# Shaping a minibinder against bacterial hemerythrin

The starting design is an 89-residue helical minibinder that rests its helices 1 and 3 against the target, a bacterial hemerythrin.

Target sequence: MKTEFFPWKEEYSVKVKEIDDQHKVLIKLLNKLYDAFMKKEHSTIIGDIIQELTDYASYHFGTEEKYFKRFNYKESEKHLSEHKIFTEKVNEFKKEYEKNKSALTFTIINFLRDWLKNHILISDKKYSDFFAQNGIK

Starting binder: QEEEEDEEEREELLEEIEYYLEFLEAMLKFELEESPFATPEQRKKFKKMLKSVNKLRRKVKNGKSTPSLKELRKAIFDLMEEFQEVLNQ

Here is the predicted structure of the unmutated complex.
């Protein structure tokens, strides 16, 4: 495969370098997770990658929340609820893994891909214009 | 000893094939049943791919030789490549 599972495209940019860089790291981690599934990596390795992705997502959420608070972004509550839904869903997947002791379900990769796509293309795009109006790049 | 090594290779191929069929089936069902992003055109293609997965699974159950299983593995990888292409349309 020449194409990554979730390729970065310039249309994903929210025109804020720090945020774009963090989105690229999240995409890279998602692609790393996909590759691990394709290599049939052991469930502990897959679990470690999921943890790395969720830890970085929490870091990224913190960055966005700092900007929202600093600039009083009025749709911040909707955005924060998306962060909460992500965290809750990942915890559900982790509980299912611990309960079964088998492998994590393949559906976590689908959830993470769809969530990240929605987060970047829809939710984060909404604040792009707002941040540009405040001189953030 | 050579016969035993061929049986080991066959069993490893079967495990690999079942893993990828299960993976691809899960991915396809998610796109058809849960994803908000799948277009009608993509869903049509995903349904066709799921039928192909079912056919490949039956061929695996009927396949007994290592060369036959290697051909099935290639078909599965070709299907996964098609899946990624459709997914990113």
């Amino acid at each position: 495969m020449k194409t990554e599972f979730f390729p970065w495209k310039e249309e994903y940019s929210v025109k804020v370098k720090e945020i774009d860089d963090q989105h690229k790291v999240l995409i890279k981690l998602l692609n790393k997770l996909y590759d691990a599934f394709m290599k049939k990596e052991h469930s502990t390795i897959i679990g470690d990658i999921i943890q790395e992705l969720t830890d970085y997502a929490s870091y990224h959420f913190g960055t966005e929340e700092k900007y929202f608070k600093r600039f009083n972004y009025k749709e911040s509550e909707k955005h924060l609820s998306e962060h909460k839904i992500f965290t809750e869903k990942v915890n559900e997947f982790k509980k299912e893994y611990e309960k079964n002791k088998s492998a994590l379900t393949f559906t976590i990769i689908n959830f993470l891909r769809d969530w990240l796509k929605n987060h970047i293309l829809i939710s984060d795009k909404k604040y792009s214009d707002f941040f540009a109006q405040n001189g953030i790049k | 000893q050579e016969e035993e090594e061929d049986e080991e290779e066959r069993e490893e191929l079967l495990e690999e094939i079942e893993y990828y069929l299960e993976f691809l089936e899960a991915m396809l069902k998610f796109e058809l049943e849960e994803s908000p992003f799948a277009t009608p055109e993509q869903r049509k293609k995903f349904k066709k791919m799921l039928k192909s997965v079912n056919k490949l699974r039956r061929k695996v159950k009927n396949g007994k030789s290592t060369p036959s299983l290697k051909e099935l593995r290639k078909a599965i990888f070709d299907l996964m490549e098609e899946f990624q292409e459709v997914l990113n349309q």

Binder helix 1 lays Y19, Y20, F23, A26, M27 and F30 across a largely hydrophobic surface that includes target Y34, F37, M38 and F106. In the following loop, the binder's own F37 lies against target D114, K117 and N118. Helix 3 reaches target M38 and the loop near the target's N terminus.

All structures and outcomes here come from computation, not from measurements of affinity. Each candidate makes one or more swaps in the parent sequence, the best design up to that point, and is compared with it.

## Helix 3 and the aromatic side chains

What happens with Q84→V, in binder helix 3?

Result: The modelled interface improves, and this candidate becomes the parent sequence. Glutamine touches target M1 and Y34 and hydrogen-bonds to Y34, whereas valine packs against target F5. Binder F23 also gains target I109. A compact hydrophobic group beside the F5 ring seems to be worth more than the lost hydrogen bond.

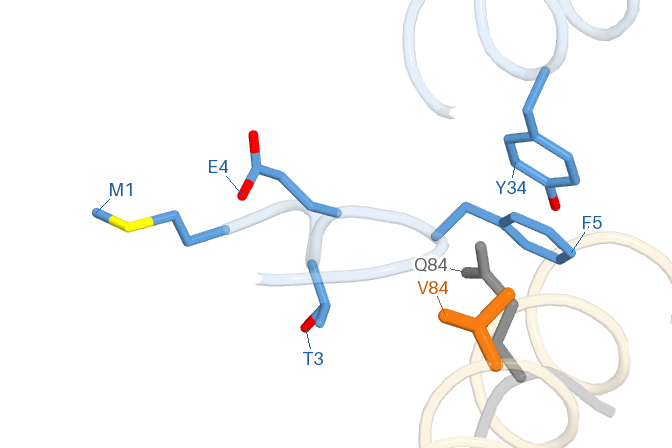
Q84→V near target F5 and Y34, with the old side chain in gray, the new one in orange and target residues in blue. Each close-up shows one of several predicted models, with close polar atoms joined by dashes; the description keeps to bonds found in a majority of the models.

How does the binder respond to Y19→H/F37→A, in helix 1 and the loop after it?

Result: The candidate ranks worse and is dropped. Histidine still touches target F37 and K40, but loses the tyrosine's contact with H42 and its hydrogen bond to the backbone of target F37. In the loop, alanine gives up the contacts with target D114, K117 and N118. Either loss could be responsible.

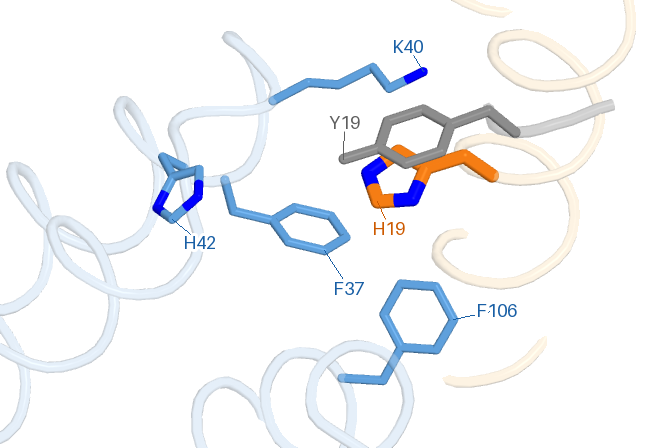
Y19→H beside target F37, K40, H42 and F106.

What do two methionines in helix 1, Y20→M/A26→M, do?

Result: The pair is predicted to be tolerated, with no clear gain, so the parent sequence stays. M20 has no stable partner, whereas tyrosine packs against target M38 and hydrogen-bonds to its backbone. M26 touches target F106, as alanine does. The bond from Y20 looks dispensable, although the two swaps might offset each other.

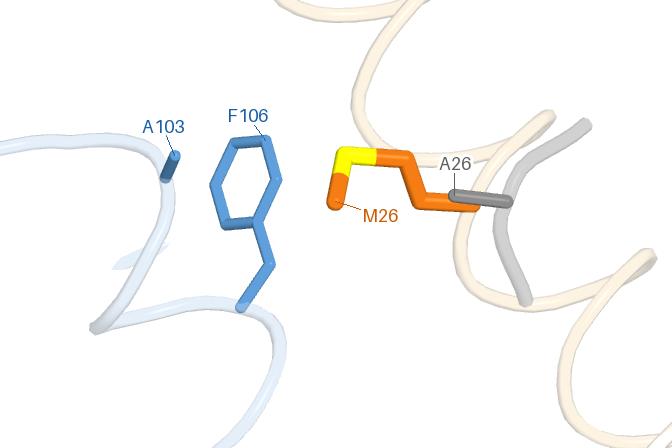
A26→M with target A103 and F106.

Does reversing a charge in helix 3, E81→K, matter?

Result: The ranking is essentially unchanged, and the swap is not kept. Glutamate only grazes target K2, and lysine finds no lasting contact. So loose an association probably leaves the charge little to do.

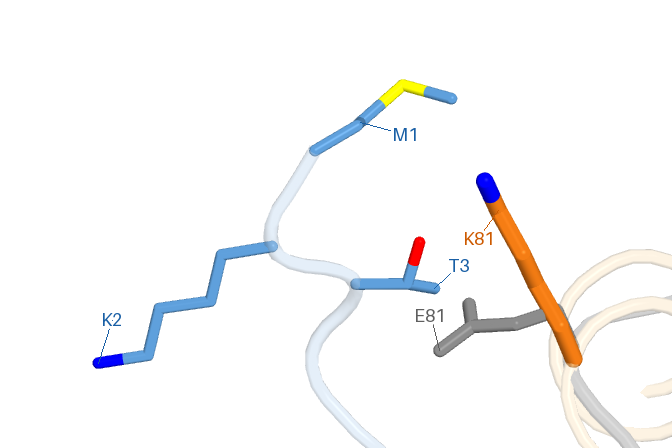
E81→K near target M1, K2 and T3.

What follows from Y19→F/Y20→F, which removes two hydroxyl groups from helix 1?

Result: The modelled interface deteriorates, so both tyrosines stay. Binder F19 touches target F37 and F106, and F20 touches target M38 and K40, but neither can supply the tyrosines' hydrogen bonds to the target backbone. Since the earlier candidate with M20 held its rank, the hydroxyl of Y19 is the likelier loss, though this pair cannot prove it.

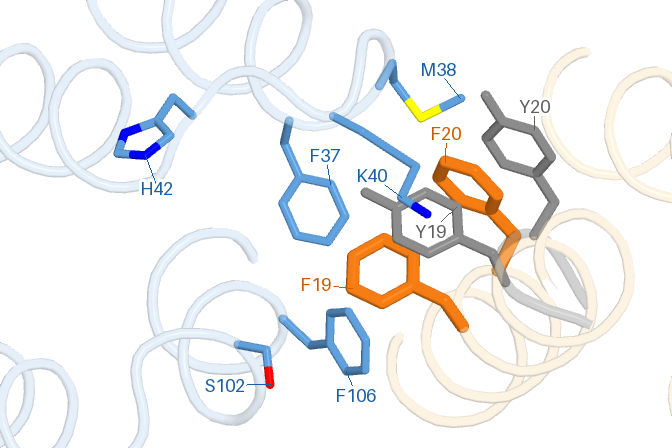
Y19→F/Y20→F among target F37, M38, K40, H42, S102 and F106.

How does tryptophan fare in both contacting helices, with Y19→W/V84→W?

Result: This candidate ranks far worse and is discarded. In the parent sequence, Y19 bonds to the backbone of target F37 and V84 sits against target F5. With the tryptophans, no reliable bound arrangement emerges, so there are no new contacts to compare. The large rings may be too bulky at either site or both.

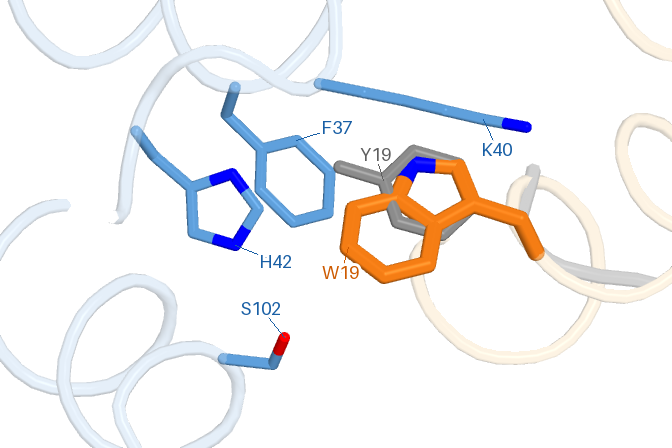
Y19→W with target F37, K40, H42 and S102.

## The face of helix 1

What is the effect of two smaller side chains, A26→G/F30→L?

Result: Together they are predicted to be advantageous, and both enter the parent sequence. Glycine only brushes target F106, which alanine packs against. Leucine trades the phenylalanine's contact with target D114 for one with F106, while keeping N110. Binder F23 also gains target M38 and T105. Less bulk may let the helix settle around F106, but neither swap can be credited alone.

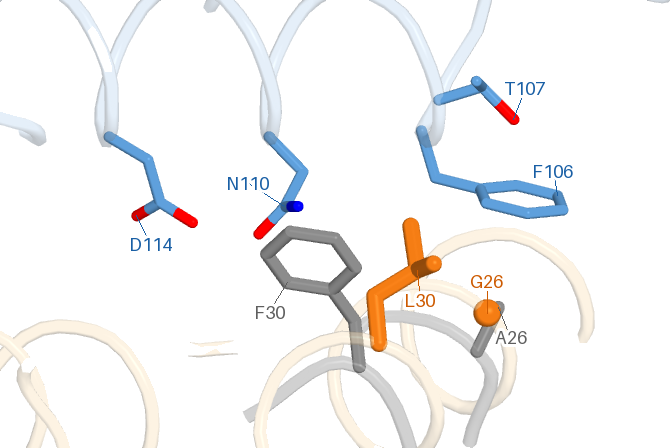
A26→G/F30→L opposite target F106, T107, N110 and D114.

What about two leucines on the same face, Y20→L/M27→L?

Result: The candidate ranks better and takes over as the parent sequence. L20 keeps target M38 but loses K40 and the backbone hydrogen bond. L27 keeps target F106 while releasing F5, I109 and N110.

The new contacts appear in helix 3: binder F77 meets target M38, V84 meets Y34, and E81 hydrogen-bonds to the backbone of T3. Leucine favors a helix and is compact, so the pair may help the whole binder seat itself better. Their separate contributions are unknown.

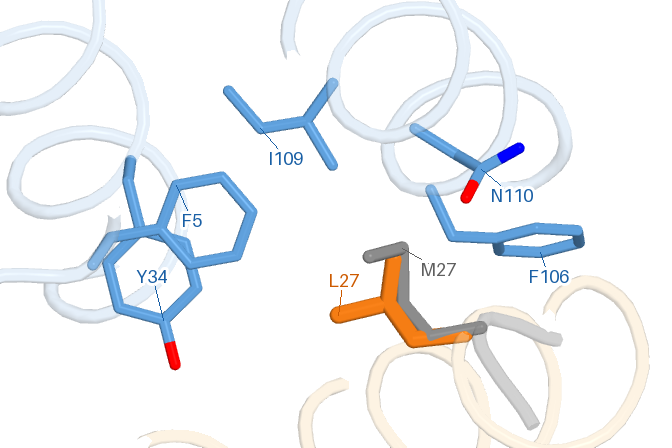
M27→L with target F5, Y34, F106, I109 and N110.

How does a polar ring at binder position 30, L30→Y, compare?

Result: It is predicted to be tolerated but offers no advantage, and leucine remains. Tyrosine keeps target N110 and gains a hydrogen bond to D114, while giving up F106. Binder E81 also loses its contact with target K2 and its bond to the T3 backbone. The gains and losses may simply cancel.

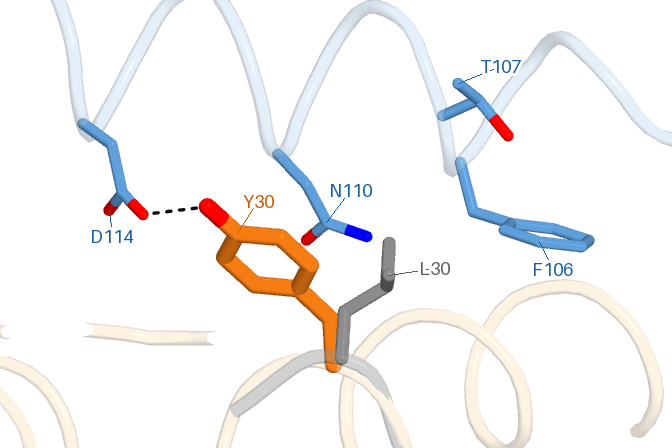
L30→Y beside target F106, T107, N110 and D114.

What does an added hydroxyl do in F23→Y, midway along helix 1?

Result: The swap is predicted to be damaging and is left behind. Phenylalanine nestles among target Y34, F37, T105, F106 and I109. Tyrosine keeps most of these but exchanges I109 for M38, and binder F77 and V84 lose target M38 and Y34, respectively. The hydroxyl makes no hydrogen bond to the target, so it probably fits this hydrophobic pocket poorly and disturbs helix 3.

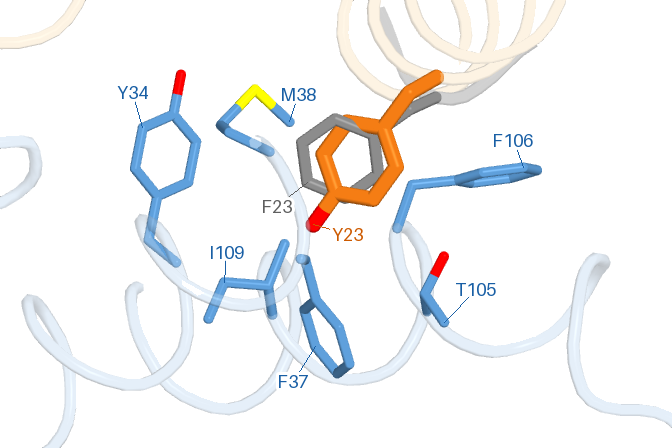
F23→Y among target Y34, F37, M38, T105, F106 and I109.

## Around the rim and within the core

What comes of the charge-preserving pair E16→D/R43→K, in helices 1 and 2?

Result: The modelled interface holds about level, and neither swap is adopted. Aspartate forms a salt bridge with target K40, which glutamate only skims. Binder position 43 has no regular target contact with either side chain. A salt bridge at the rim probably adds little because water competes for both charges.

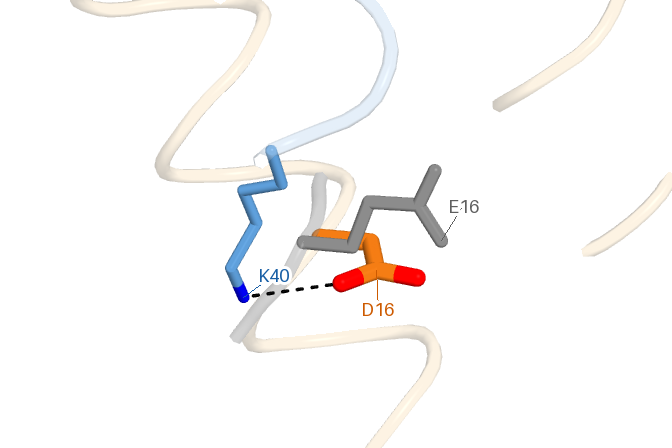
E16→D next to target K40.

How does the design take Y19→L/E85→P, in helices 1 and 3?

Result: The modelled interface deteriorates sharply, and the parent sequence stands. The binder shifts on the target. L19 lies against target S102, A103 and F106 instead of F37 and K40, without the backbone hydrogen bond, and binder L27 and L30 both leave F106. Proline, like the glutamate it replaces, hardly reaches target T3, but it can distort a helix. The missing tyrosine, the proline or both could explain the shift.

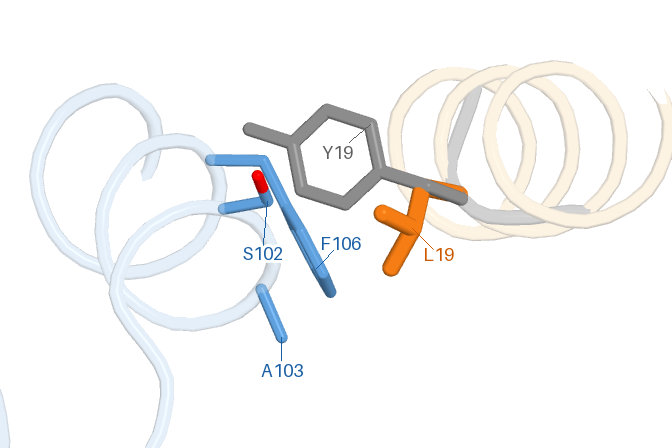
Y19→L near target S102, A103 and F106, with the parent binder overlaid on the candidate's pose.

What changes with E71→K/F77→Y, both in helix 3?

Result: The candidate ranks about the same and is not carried forward. Neither residue at binder position 71 settles against the target, and Y77 packs against target M38 just as F77 does. Unlike position 23, this site appears to have room for a hydroxyl.

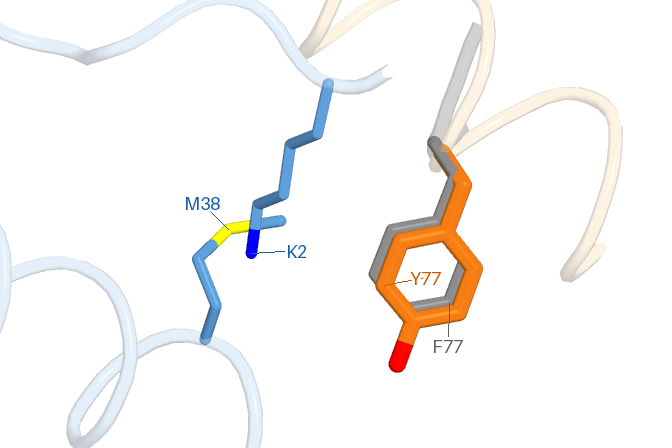
F77→Y with target K2 and M38.

Does neutralizing a helix 3 charge, E81→Q, make a difference?

Result: The swap is predicted to be tolerated, without benefit, so glutamate stays. In this parent sequence, E81 touches target K2 and hydrogen-bonds to both the backbone and side chain of T3. Glutamine keeps only the K2 contact, and binder L20 loses target M38. The bonds to T3 seem to contribute little.

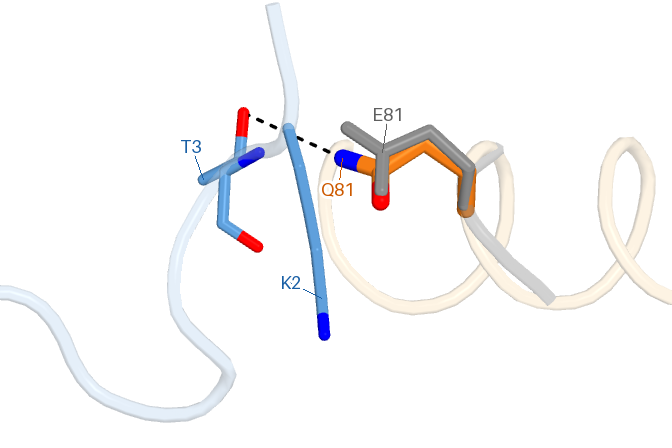
E81→Q beside target K2 and T3.

What if two of those swaps are combined as E16→D/E81→Q?

Result: The ranking again hardly moves, and the parent sequence is retained. D16 regains its salt bridge with target K40, while Q81 loses the bonds to T3 and only brushes target M1, K2 and T3. Both swaps have appeared in other neutral candidates, which suggests two small effects rather than large ones that cancel.

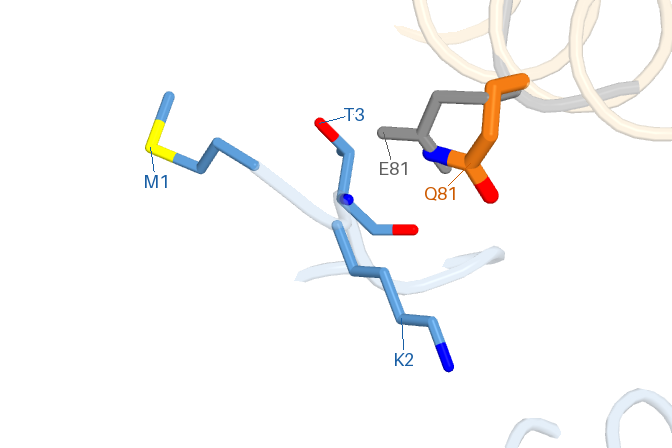
E81→Q near target M1, K2 and T3.

How does E81→Q/E85→R, which makes helix 3 more positive, turn out?

Result: The modelled interface neither improves nor deteriorates, and the pair is set aside. Q81 again trades the bonds to target T3 for glancing contacts. Arginine has no stable partner, where E85 only grazes T3. This edge appears fairly indifferent to charge.

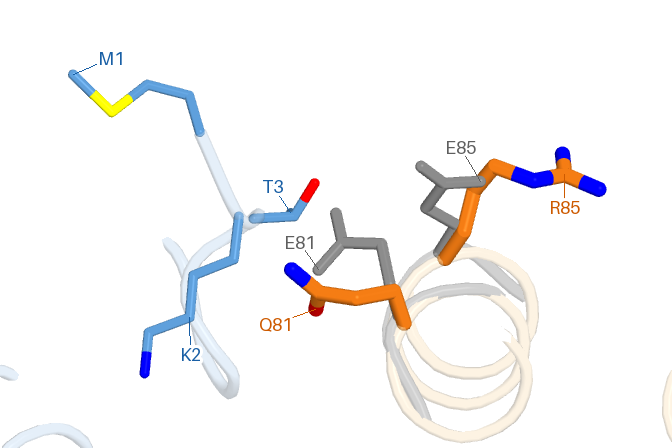
E81→Q/E85→R alongside target M1, K2 and T3.

What does R10→Y do, early in helix 1?

Result: It is predicted to be neutral and is not kept. Neither side chain engages the target. Binder E81 loses target K2 and its bond to the T3 backbone, a distant change that the contacts do not explain.

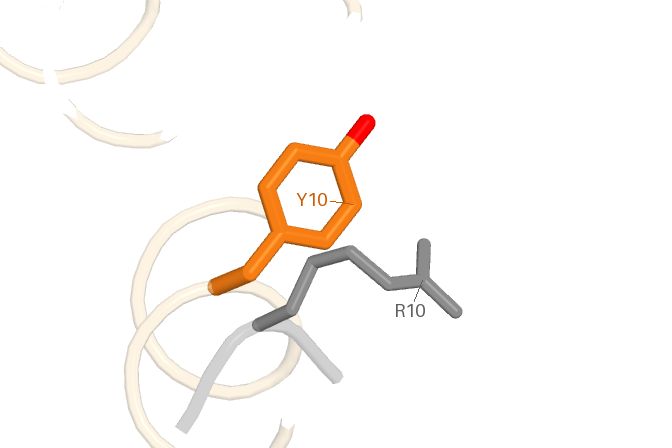
R10→Y, with no target residue near enough to draw.

What happens when F23→T/V84→I alters helices 1 and 3 together?

Result: The pair is predicted to be severely damaging, and the parent sequence stays. Threonine touches target F37 and M38 but loses the ring's contacts with Y34, T105, F106 and I109. Isoleucine keeps the valine's partners, target T3, F5 and Y34. The emptied pocket around position 23 is therefore the likelier cause, although V84→I is never tested alone.

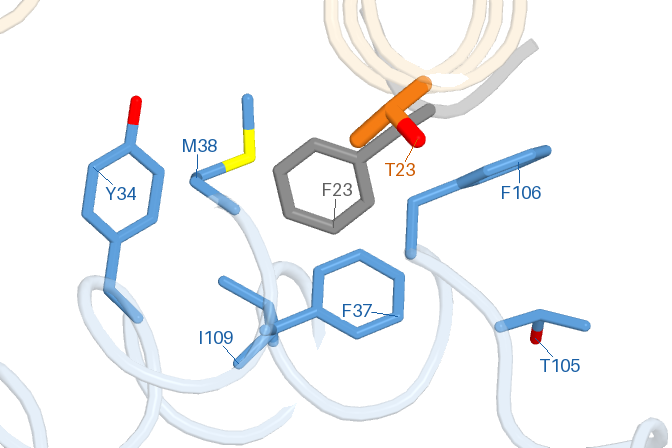
F23→T among target Y34, F37, M38, T105, F106 and I109.

## The interface as a whole

The best design carries Y20→L/A26→G/M27→L/F30→L/Q84→V. It ranks far better than the start, and its interface is predicted with confidence.

Final binder: QEEEEDEEEREELLEEIEYLLEFLEGLLKLELEESPFATPEQRKKFKKMLKSVNKLRRKVKNGKSTPSLKELRKAIFDLMEEFVEVLNQ

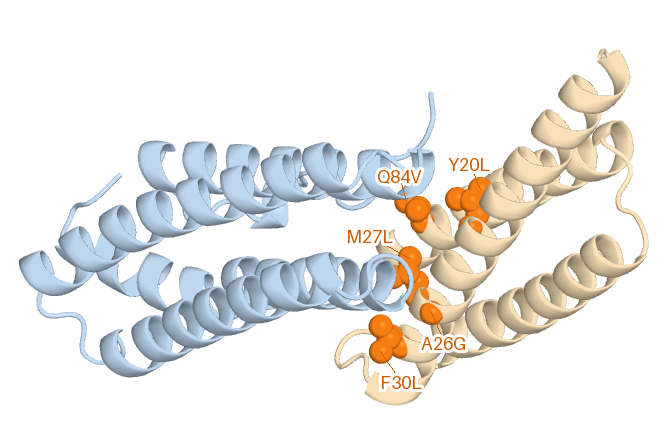
The final complex, with the target in pale blue, the binder in pale orange and side chains that differ from the start as orange spheres.

The predictions favor a hydrophobic core built around phenylalanine at binder position 23, in the pocket lined by target Y34, F37, T105, F106 and I109. Beside it, they favor tyrosine at 19, bonded to the backbone of target F37. Every candidate that replaces Y19 ranks worse, though each also carries another swap.

Around these anchors, the models prefer modest hydrophobic side chains: leucine at 20 against target M38, leucines at 27 and 30 against F106 with glycine at 26, and valine at 84 against F5 and Y34. Only the valine's benefit is shown in isolation, and tyrosine serves about as well at 30. Binder F77 and M80 add packing against target M38, L87 and N88 hold the region around target F5 and P7, and the binder's F37 covers target D114, K117 and N118.

Charge changes and added polar bonds at the rim bring no predicted gain. The predictions argue against a hydroxyl or a small polar residue at 23 and, less certainly because the swaps come in pairs, against tryptophan at 19 or 84, proline at 85 and alanine in place of the binder's F37.